The target is an ArnR1-like winged helix-turn-helix domain protein from a Candidatus Bathyarchaeota archaeon: MLKRYIKEIYPRAYMNKVKDNPLKIKMKLENICVAHSFFILSALKLNSNPLSIPEIAREISRLTMGKITLQDQQARGPTQTLAKRGLLREIPTYYGSRKITKYVITPLGLRYLDALERFLEALKD

The starting binder is a 117-residue nanobody, numbered sequentially along its chain: QVQLAESGGGLVQPGGSLRLSCSASGGITDLYAMGWYRQAPGKQRELVASILGEYLQVTNYADSVKGRFTISRDNVEKRVYLEMNNLKPEDTAVYYCNAIHNGRDYWGQGTQVTVSS

In silico complex, binder last:
Amino acid sequence: MLKRYIKEIYPRAYMNKVKDNPLKIKMKLENICVAHSFFILSALKLNSNPLSIPEIAREISRLTMGKITLQDQQARGPTQTLAKRGLLREIPTYYGSRKITKYVITPLGLRYLDALERFLEALKD
Amino acid sequence: QVQLAESGGGLVQPGGSLRLSCSASGGITDLYAMGWYRQAPGKQRELVASILGEYLQVTNYADSVKGRFTISRDNVEKRVYLEMNNLKPEDTAVYYCNAIHNGRDYWGQGTQVTVSS
């Protein structure tokens, strides 16, 4: 699902990175993470409230009209990586004794999103 | 405050074309997330087309309009367009411009599109 969506957006970059080489397969996975980063950061930019992992996944589905439907586990790793890099800030939220981590985009995350957009745009012909 | 104004609606015959325009003003510094919705009488409002990203401009379309409708954006003029080709009676609705800014949805007043013989 996500691979097809990225192919529709960046067909040359996707095809070049997948076809012929183990390093290109690794770069394809990194490009998939880059696309996840774009949608995760966009979801958080567009929301004033902190979002949990399930809420981020649902927002991505909404923004893509259901073309990208991530399971919570698929969204978790990229979201946590963005947080480790300071692009998101973690906000622990409690519902009784249960802790649910929510996320908000940081100023660095906004600058990264801008740079990421310019990079992905430059990969188009 | 953010203000959106639609124009370009009207009456056309089946197979005809219309171009909707939406101007944005009032404190939007970018047009990061814009869209067109429509609502036919007795039906729920539905998303028709969206454009996401300031530079990347990722577009999405409802299946019912894909290949016939094109969303585009002019960042200099602060305008979003919906080019509608090969119009069908089923496309008859009030069309609304939408922007998402700082976690809030903003809506225009709506413009009527009527496709009838």
């Amino acid at each position: 699902m996500l691979k097809r969506y990225i192919k529709e957006i960046y067909p040359r970059a996707y095809m070049n990175k997948v076809k012929d080489n183990p390093l290109k397969i690794k770069m394809k996975l990194e490009n998939i993470c880059v696309a996840h980063s774009f949608f995760i950061l966009s979801a958080l930019k567009l929301n004033s409230n902190p979002l949990s992992i399930p809420e981020i996944a649902r927002e991505i589905s909404r923004l893509t009209m259901g073309k990208i439907t991530l399971q919570d586990q698929q969204a978790r790793g990229p979201t946590q990586t963005l947080a480790k890099r300071g692009l998101l800030r973690e906000i622990p939220t409690y519902y009784g004794s249960r802790k649910i981590t929510k996320y908000v985009i940081t100023p660095l995350g906004l600058r990264y999103l801008d740079a990421l957009e310019r990079f992905l745009e430059a990969l188009k012909d | 405050q953010v203000q959106l104004a639609e124009s370009g609606g009207g009456l056309v015959q089946p197979g005809g074309s219309l171009r909707l325009s939406c101007s944005a003003s009032g404190g939007i510094t970018d047009l990061y997330a814009m869209g067109w919705y429509r609502q036919a009488p007795g039906k729920q409002r539905e998303l028709v087309a969206s454009i996401l990203g300031e530079y990347l401009q990722v577009t999405n379309y409802a299946d019912s309009v894909k290949g016939r409708f094109t969303i585009s954006r002019d960042n200099v003029e602060k305008r979003v367009y919906l080019e509608m080709n090969n119009l069908k009676p089923e496309d008859t609705a009030v069309y609304y411009c939408n922007a998402i800014h700082n976690g809030r949805d903003y809506w225009g007043q709506g413009t009527q599109v009527t496709v009838s013989s």

The site is mostly helical. Target F38, F39, L46, L63 and L120 offer nonpolar surface, bordered by K45, D114, E117, R118, E121 and K124. The binder's CDR1 lies against target S42, K45 and L46, while CDR2 spreads from F38 to the helix carrying E117. All structures and outcomes here come from computational prediction, and none has been confirmed by experiment. Each variant is compared with its parent, the best design up to that point.

The first swap is E54R in CDR2, where the glutamate makes a backbone hydrogen bond to target E117 but sits near the like-charged D114. Predicted affinity increases, and this variant becomes the parent. The arginine keeps the backbone bond without yet forming a steady salt bridge, so the likely benefit is relief of repulsion beside an acidic patch.

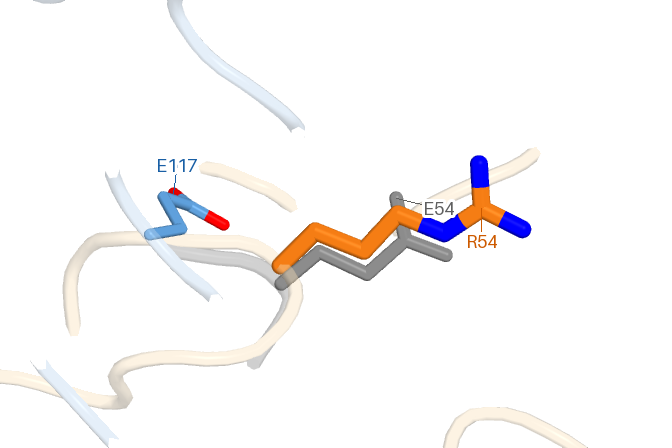
E54R beside target E117, with the old side chain in gray, the new one in orange and target residues in blue. These views use one predicted model apiece and draw its polar contacts as dashes; the text counts only contacts that most of the models share.

D30S replaces a CDR1 aspartate that forms a salt bridge with target K45. The variant scores below the parent and is dropped. Serine makes no lasting contact with the target, and the lost charge pair probably accounts for the decrease.

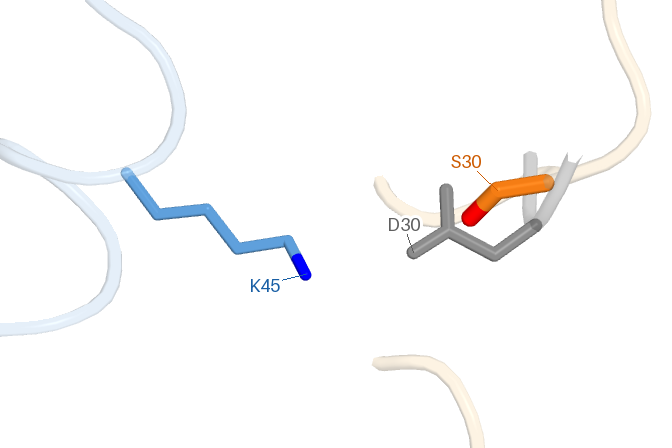
D30S and target K45.

In CDR2, G53 only grazes target F38 and E117. With G53S, predicted affinity decreases sharply, and the complex has no reliable modelled arrangement. Such light contacts do not explain the result, but glycine may permit a backbone shape or a close approach that even a small side chain disturbs.

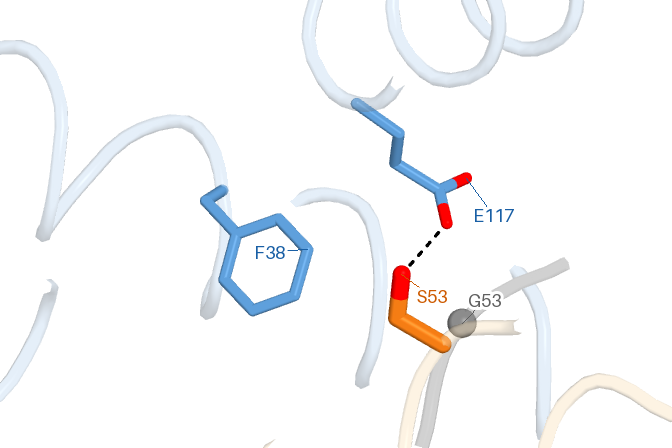
G53S with target F38 and E117.

Y32P changes a CDR1 tyrosine that hydrogen-bonds to target S42 and rests against K45, L46, L113 and E117. This variant is predicted to bind much worse, and its position on the target is uncertain. Proline removes a broad contact surface and also restricts the backbone, either of which could unseat the loop.

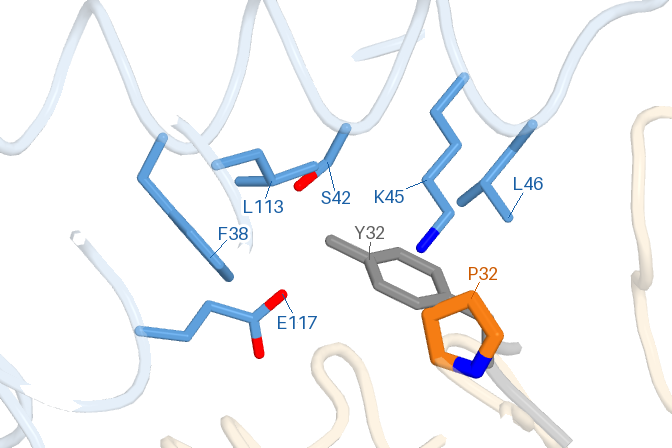
Y32P among target F38, S42, K45, L46, L113 and E117.

G53R puts a long, positive side chain on the glycine that skims target F38 and E117. It scores far below the parent, with no dependable placement. Despite the acidic residues nearby, arginine does not rescue the position, which suggests a constraint of space or loop shape.

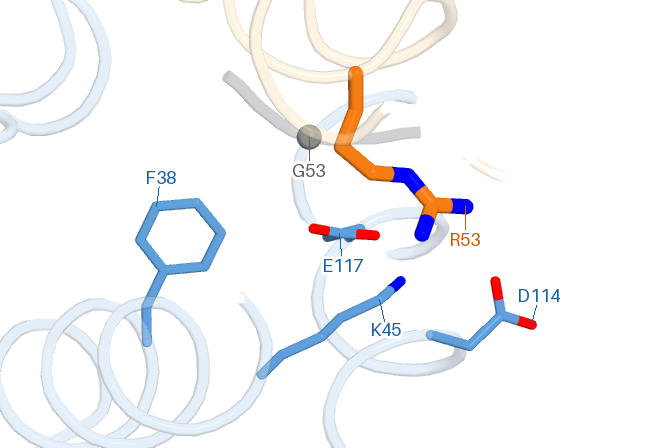
G53R near target F38, K45, D114 and E117.

Y32L+L52P changes both the tyrosine lying across target S42, K45 and L46 and a CDR2 leucine nestled against F38, F39 and S42. Predicted affinity decreases greatly, and no convincing complex emerges. Proline could distort CDR2 while removing nonpolar contact, but this pair alone cannot tell us which swap is responsible.

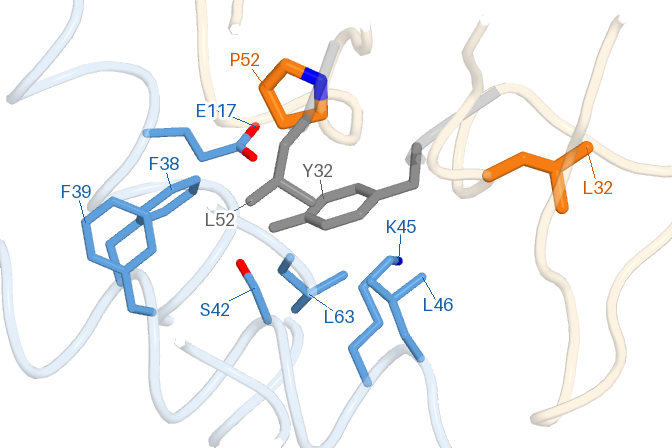
Y32L+L52P laid onto the parent's pose, with target F38, F39, S42, K45, L46, L63 and E117.

L56R takes a CDR2 leucine that touches target Y10, F38, E117, L120 and E121, and whose backbone hydrogen-bonds to K124. The variant is predicted to bind far worse. Arginine retains the backbone bond but loses the packing, and new contacts elsewhere, from binder R54 to target D114 and binder V58 to target F39, do not compensate. This recess seems to need a nonpolar occupant, despite the glutamates at its edge.

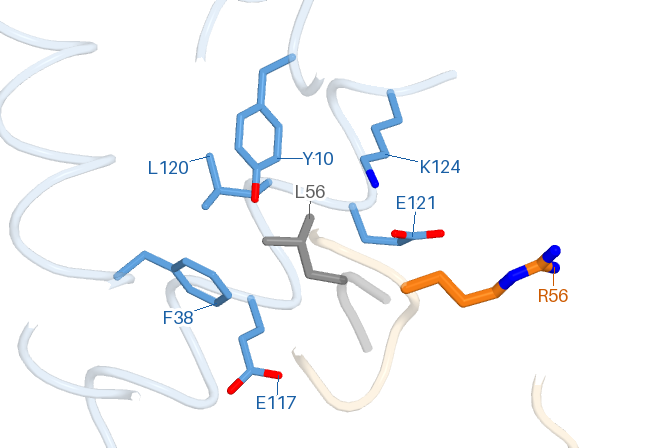
L56R with target Y10, F38, E117, L120, E121 and K124.

Next door, binder Y55 lies along target D114, E117 and R118, with a hydrogen bond to R118 and a backbone bond to E117. Y55R scores about level with the parent, which is retained. The new arginine keeps the backbone bond and pairs with D114, as does binder R54, but it also approaches the positive R118. Attraction and repulsion may roughly cancel.

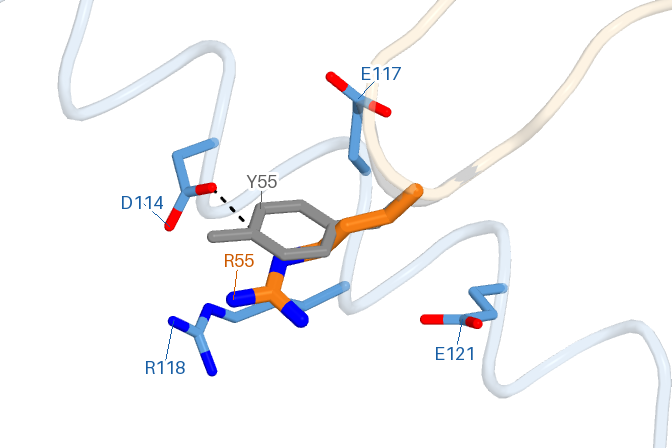
Y55R with target D114, E117, R118 and E121.

Y55I+L56F changes these neighbors together, the tyrosine along target D114 to R118 and the leucine against F38 and L120. Predicted affinity increases, and both swaps are carried forward. I55 gives up the hydrogen bond to R118 but lies against E117, R118 and E121, while F56 keeps F38 and L120 and extends its packing to I9 and K124. Both make backbone bonds to E117. Binder R54 now pairs with D114, though close to R118, and binder V58 reaches F39. Fuller occupation of the recess is a plausible reason, although the swaps' contributions are not separated here.

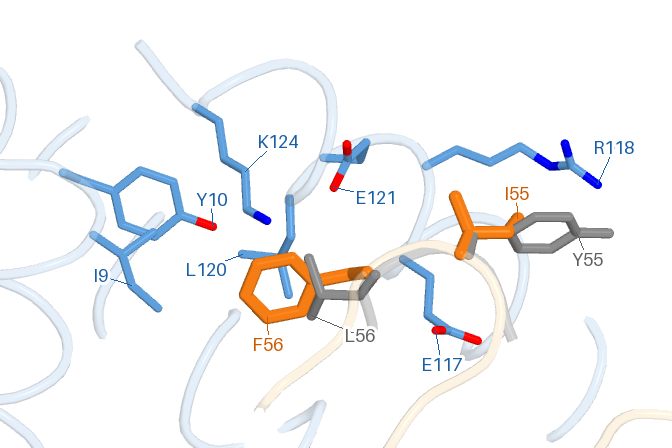
Y55I+L56F with target I9, Y10, E117, R118, L120, E121 and K124.

G53A+R54N alters the glycine near target F38 and the arginine that bonds to D114 and E117. The pair scores far below the parent and cannot be placed reliably. Asparagine cannot keep the salt bridge, and the earlier results at 53 make even alanine suspect, so either swap could be the cause.

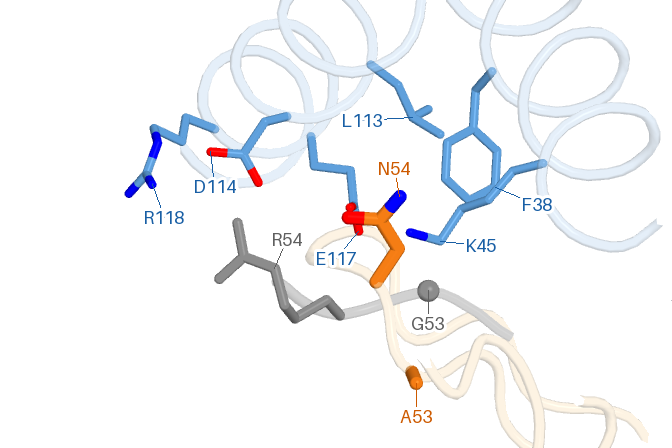
G53A+R54N laid onto the parent's pose, with target F38, K45, L113, D114, E117 and R118.

Back in CDR1, A33F enlarges an alanine that touches only target L46. This variant is predicted to bind better and takes over as the parent. The ring spans L46 and L63, while binder L52 loses its own contact with L63. Phenylalanine probably covers nonpolar surface that a methyl group left poorly filled.

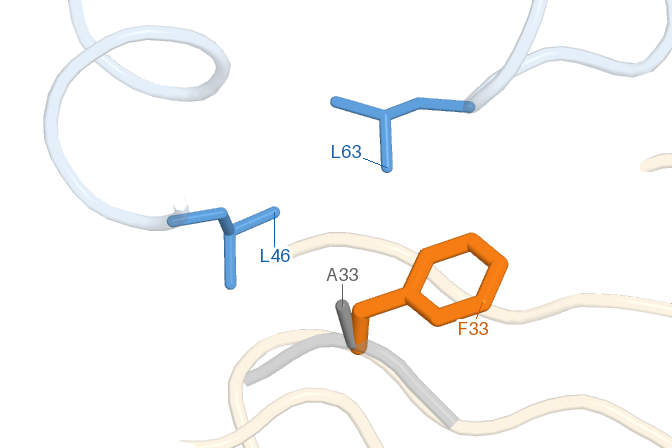
A33F with target L46 and L63.

F56Y adds a hydroxyl to the ring seated against target F38, E117, L120 and K124. Predicted affinity is essentially unchanged, so phenylalanine stays. Tyrosine makes the same contacts, including the backbone bond to E117, and its hydroxyl appears to be accommodated without finding a partner.

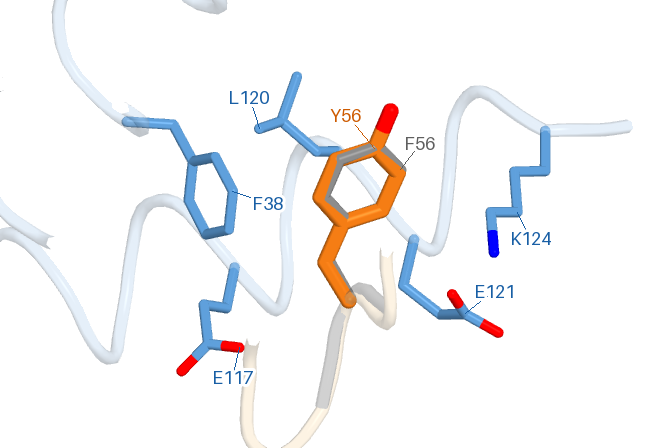
F56Y with target F38, E117, L120, E121 and K124.

Y32L+T59V replaces the tyrosine that hydrogen-bonds to target S42 and reaches L113 and E117, along with a CDR2 threonine that has no persistent target contact. The variant scores above the parent, and both swaps are kept. L32 holds on to S42, K45 and L46 but gives up the hydrogen bond and the longer reach, and V59 stays out of contact. Binder R54 now lies against E117 and forms a salt bridge with it, moving away from R118 and toward K45. Binder D30 loses its bridge to K45, and binder V58 leaves F38.

The smaller leucine may make room for R54, though an indirect effect of V59 cannot be excluded. Since leucine is acceptable at 32 here, L52P becomes the likelier cause of the earlier Y32L+L52P result.

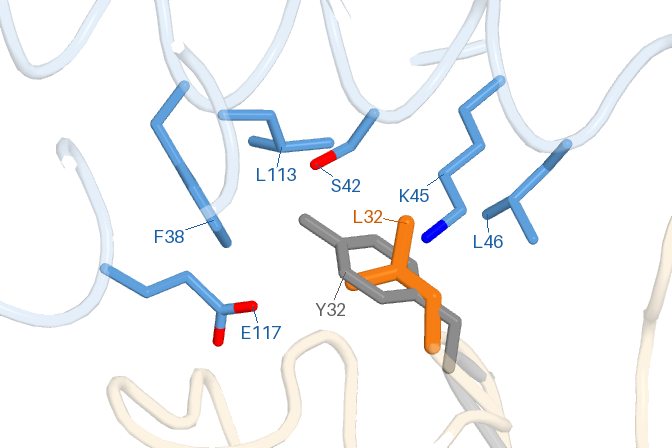
Y32L with target F38, S42, K45, L46, L113 and E117.

F56L restores the original leucine where phenylalanine now touches target I9, Y10, F38, E117, L120, E121 and K124. Predicted affinity decreases steeply. Leucine keeps the central contacts but loses I9, Y10 and E121, and binder V58 comes away from Y5 and F39. The return of the D30 salt bridge to target K45 does not offset this. As a single swap, it supports the idea that the aromatic ring itself matters, probably by filling the recess and steadying the loop.

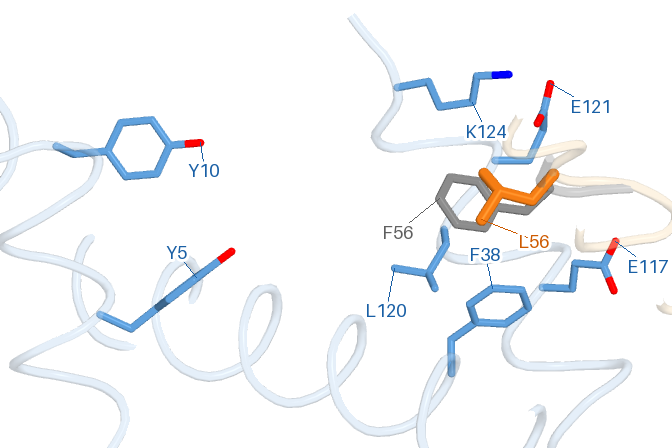
F56L with target Y5, Y10, F38, E117, L120, E121 and K124.

G53R is tried again on the current parent, where the glycine still only brushes target F38 and E117. The variant is predicted to bind much worse. This time a complex is modelled, with the arginine against F38 and L113 and forming salt bridges to D114 and E117. However, binder L32 and L52 both lose contact with target S42. The side chain may be displacing its neighbors, showing that attractive new contacts need not improve the whole interface.

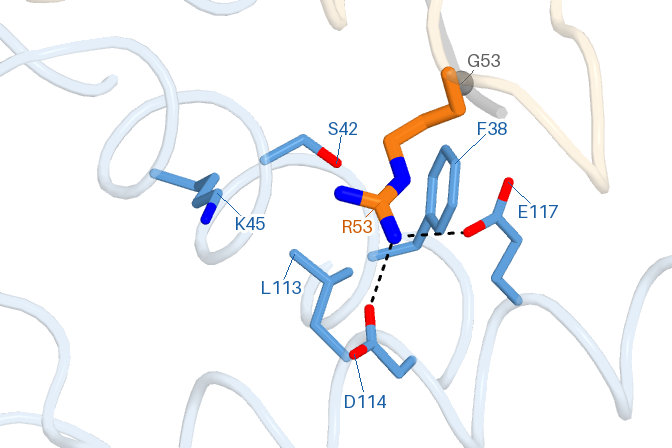
G53R with target F38, S42, K45, L113, D114 and E117.

The best design overall carries Y32L+A33F+E54R+Y55I+L56F+T59V. It scores far above the start and has a confidently predicted interface.

Its sequence is: QVQLAESGGGLVQPGGSLRLSCSASGGITDLLFMGWYRQAPGKQRELVASILGRIFQVVNYADSVKGRFTISRDNVEKRVYLEMNNLKPEDTAVYYCNAIHNGRDYWGQGTQVTVSS

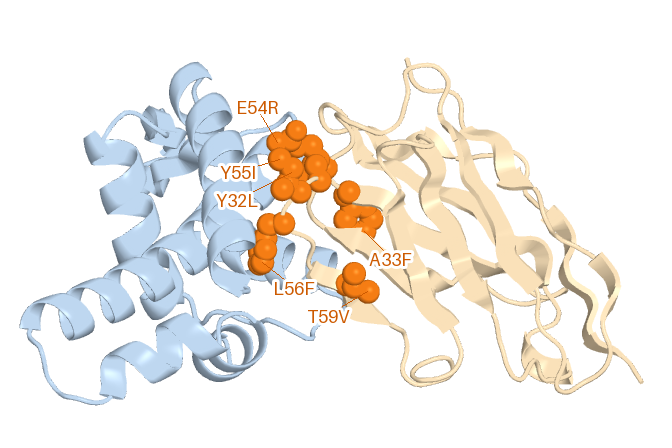
The final complex, with the target in pale blue, the binder in pale orange and side chains that differ from the start as orange spheres.

The predictions favor a binder that covers this target's nonpolar surface closely. Position 56 wants an aromatic ring, phenylalanine or tyrosine, against target F38 and L120. Position 33 favors phenylalanine across target L46 and L63, with leucines at 32 and 52 flanking target S42. Arginine at 54 suits the acidic D114 and E117, and the CDR2 backbone bonds to E117 are worth preserving. Position 55 is more permissive, accommodating tyrosine, arginine or isoleucine. Aspartate is favored over serine at 30, at least while it can reach target K45. Binder L47 and N60 add framework contacts around target M65, but were never varied.

The modelled results argue for keeping glycine at 53, and for avoiding an acid at 54, arginine or the smaller leucine at 56, and proline at 32 and probably 52. New salt bridges do not appear to repay the loss of close packing at this site.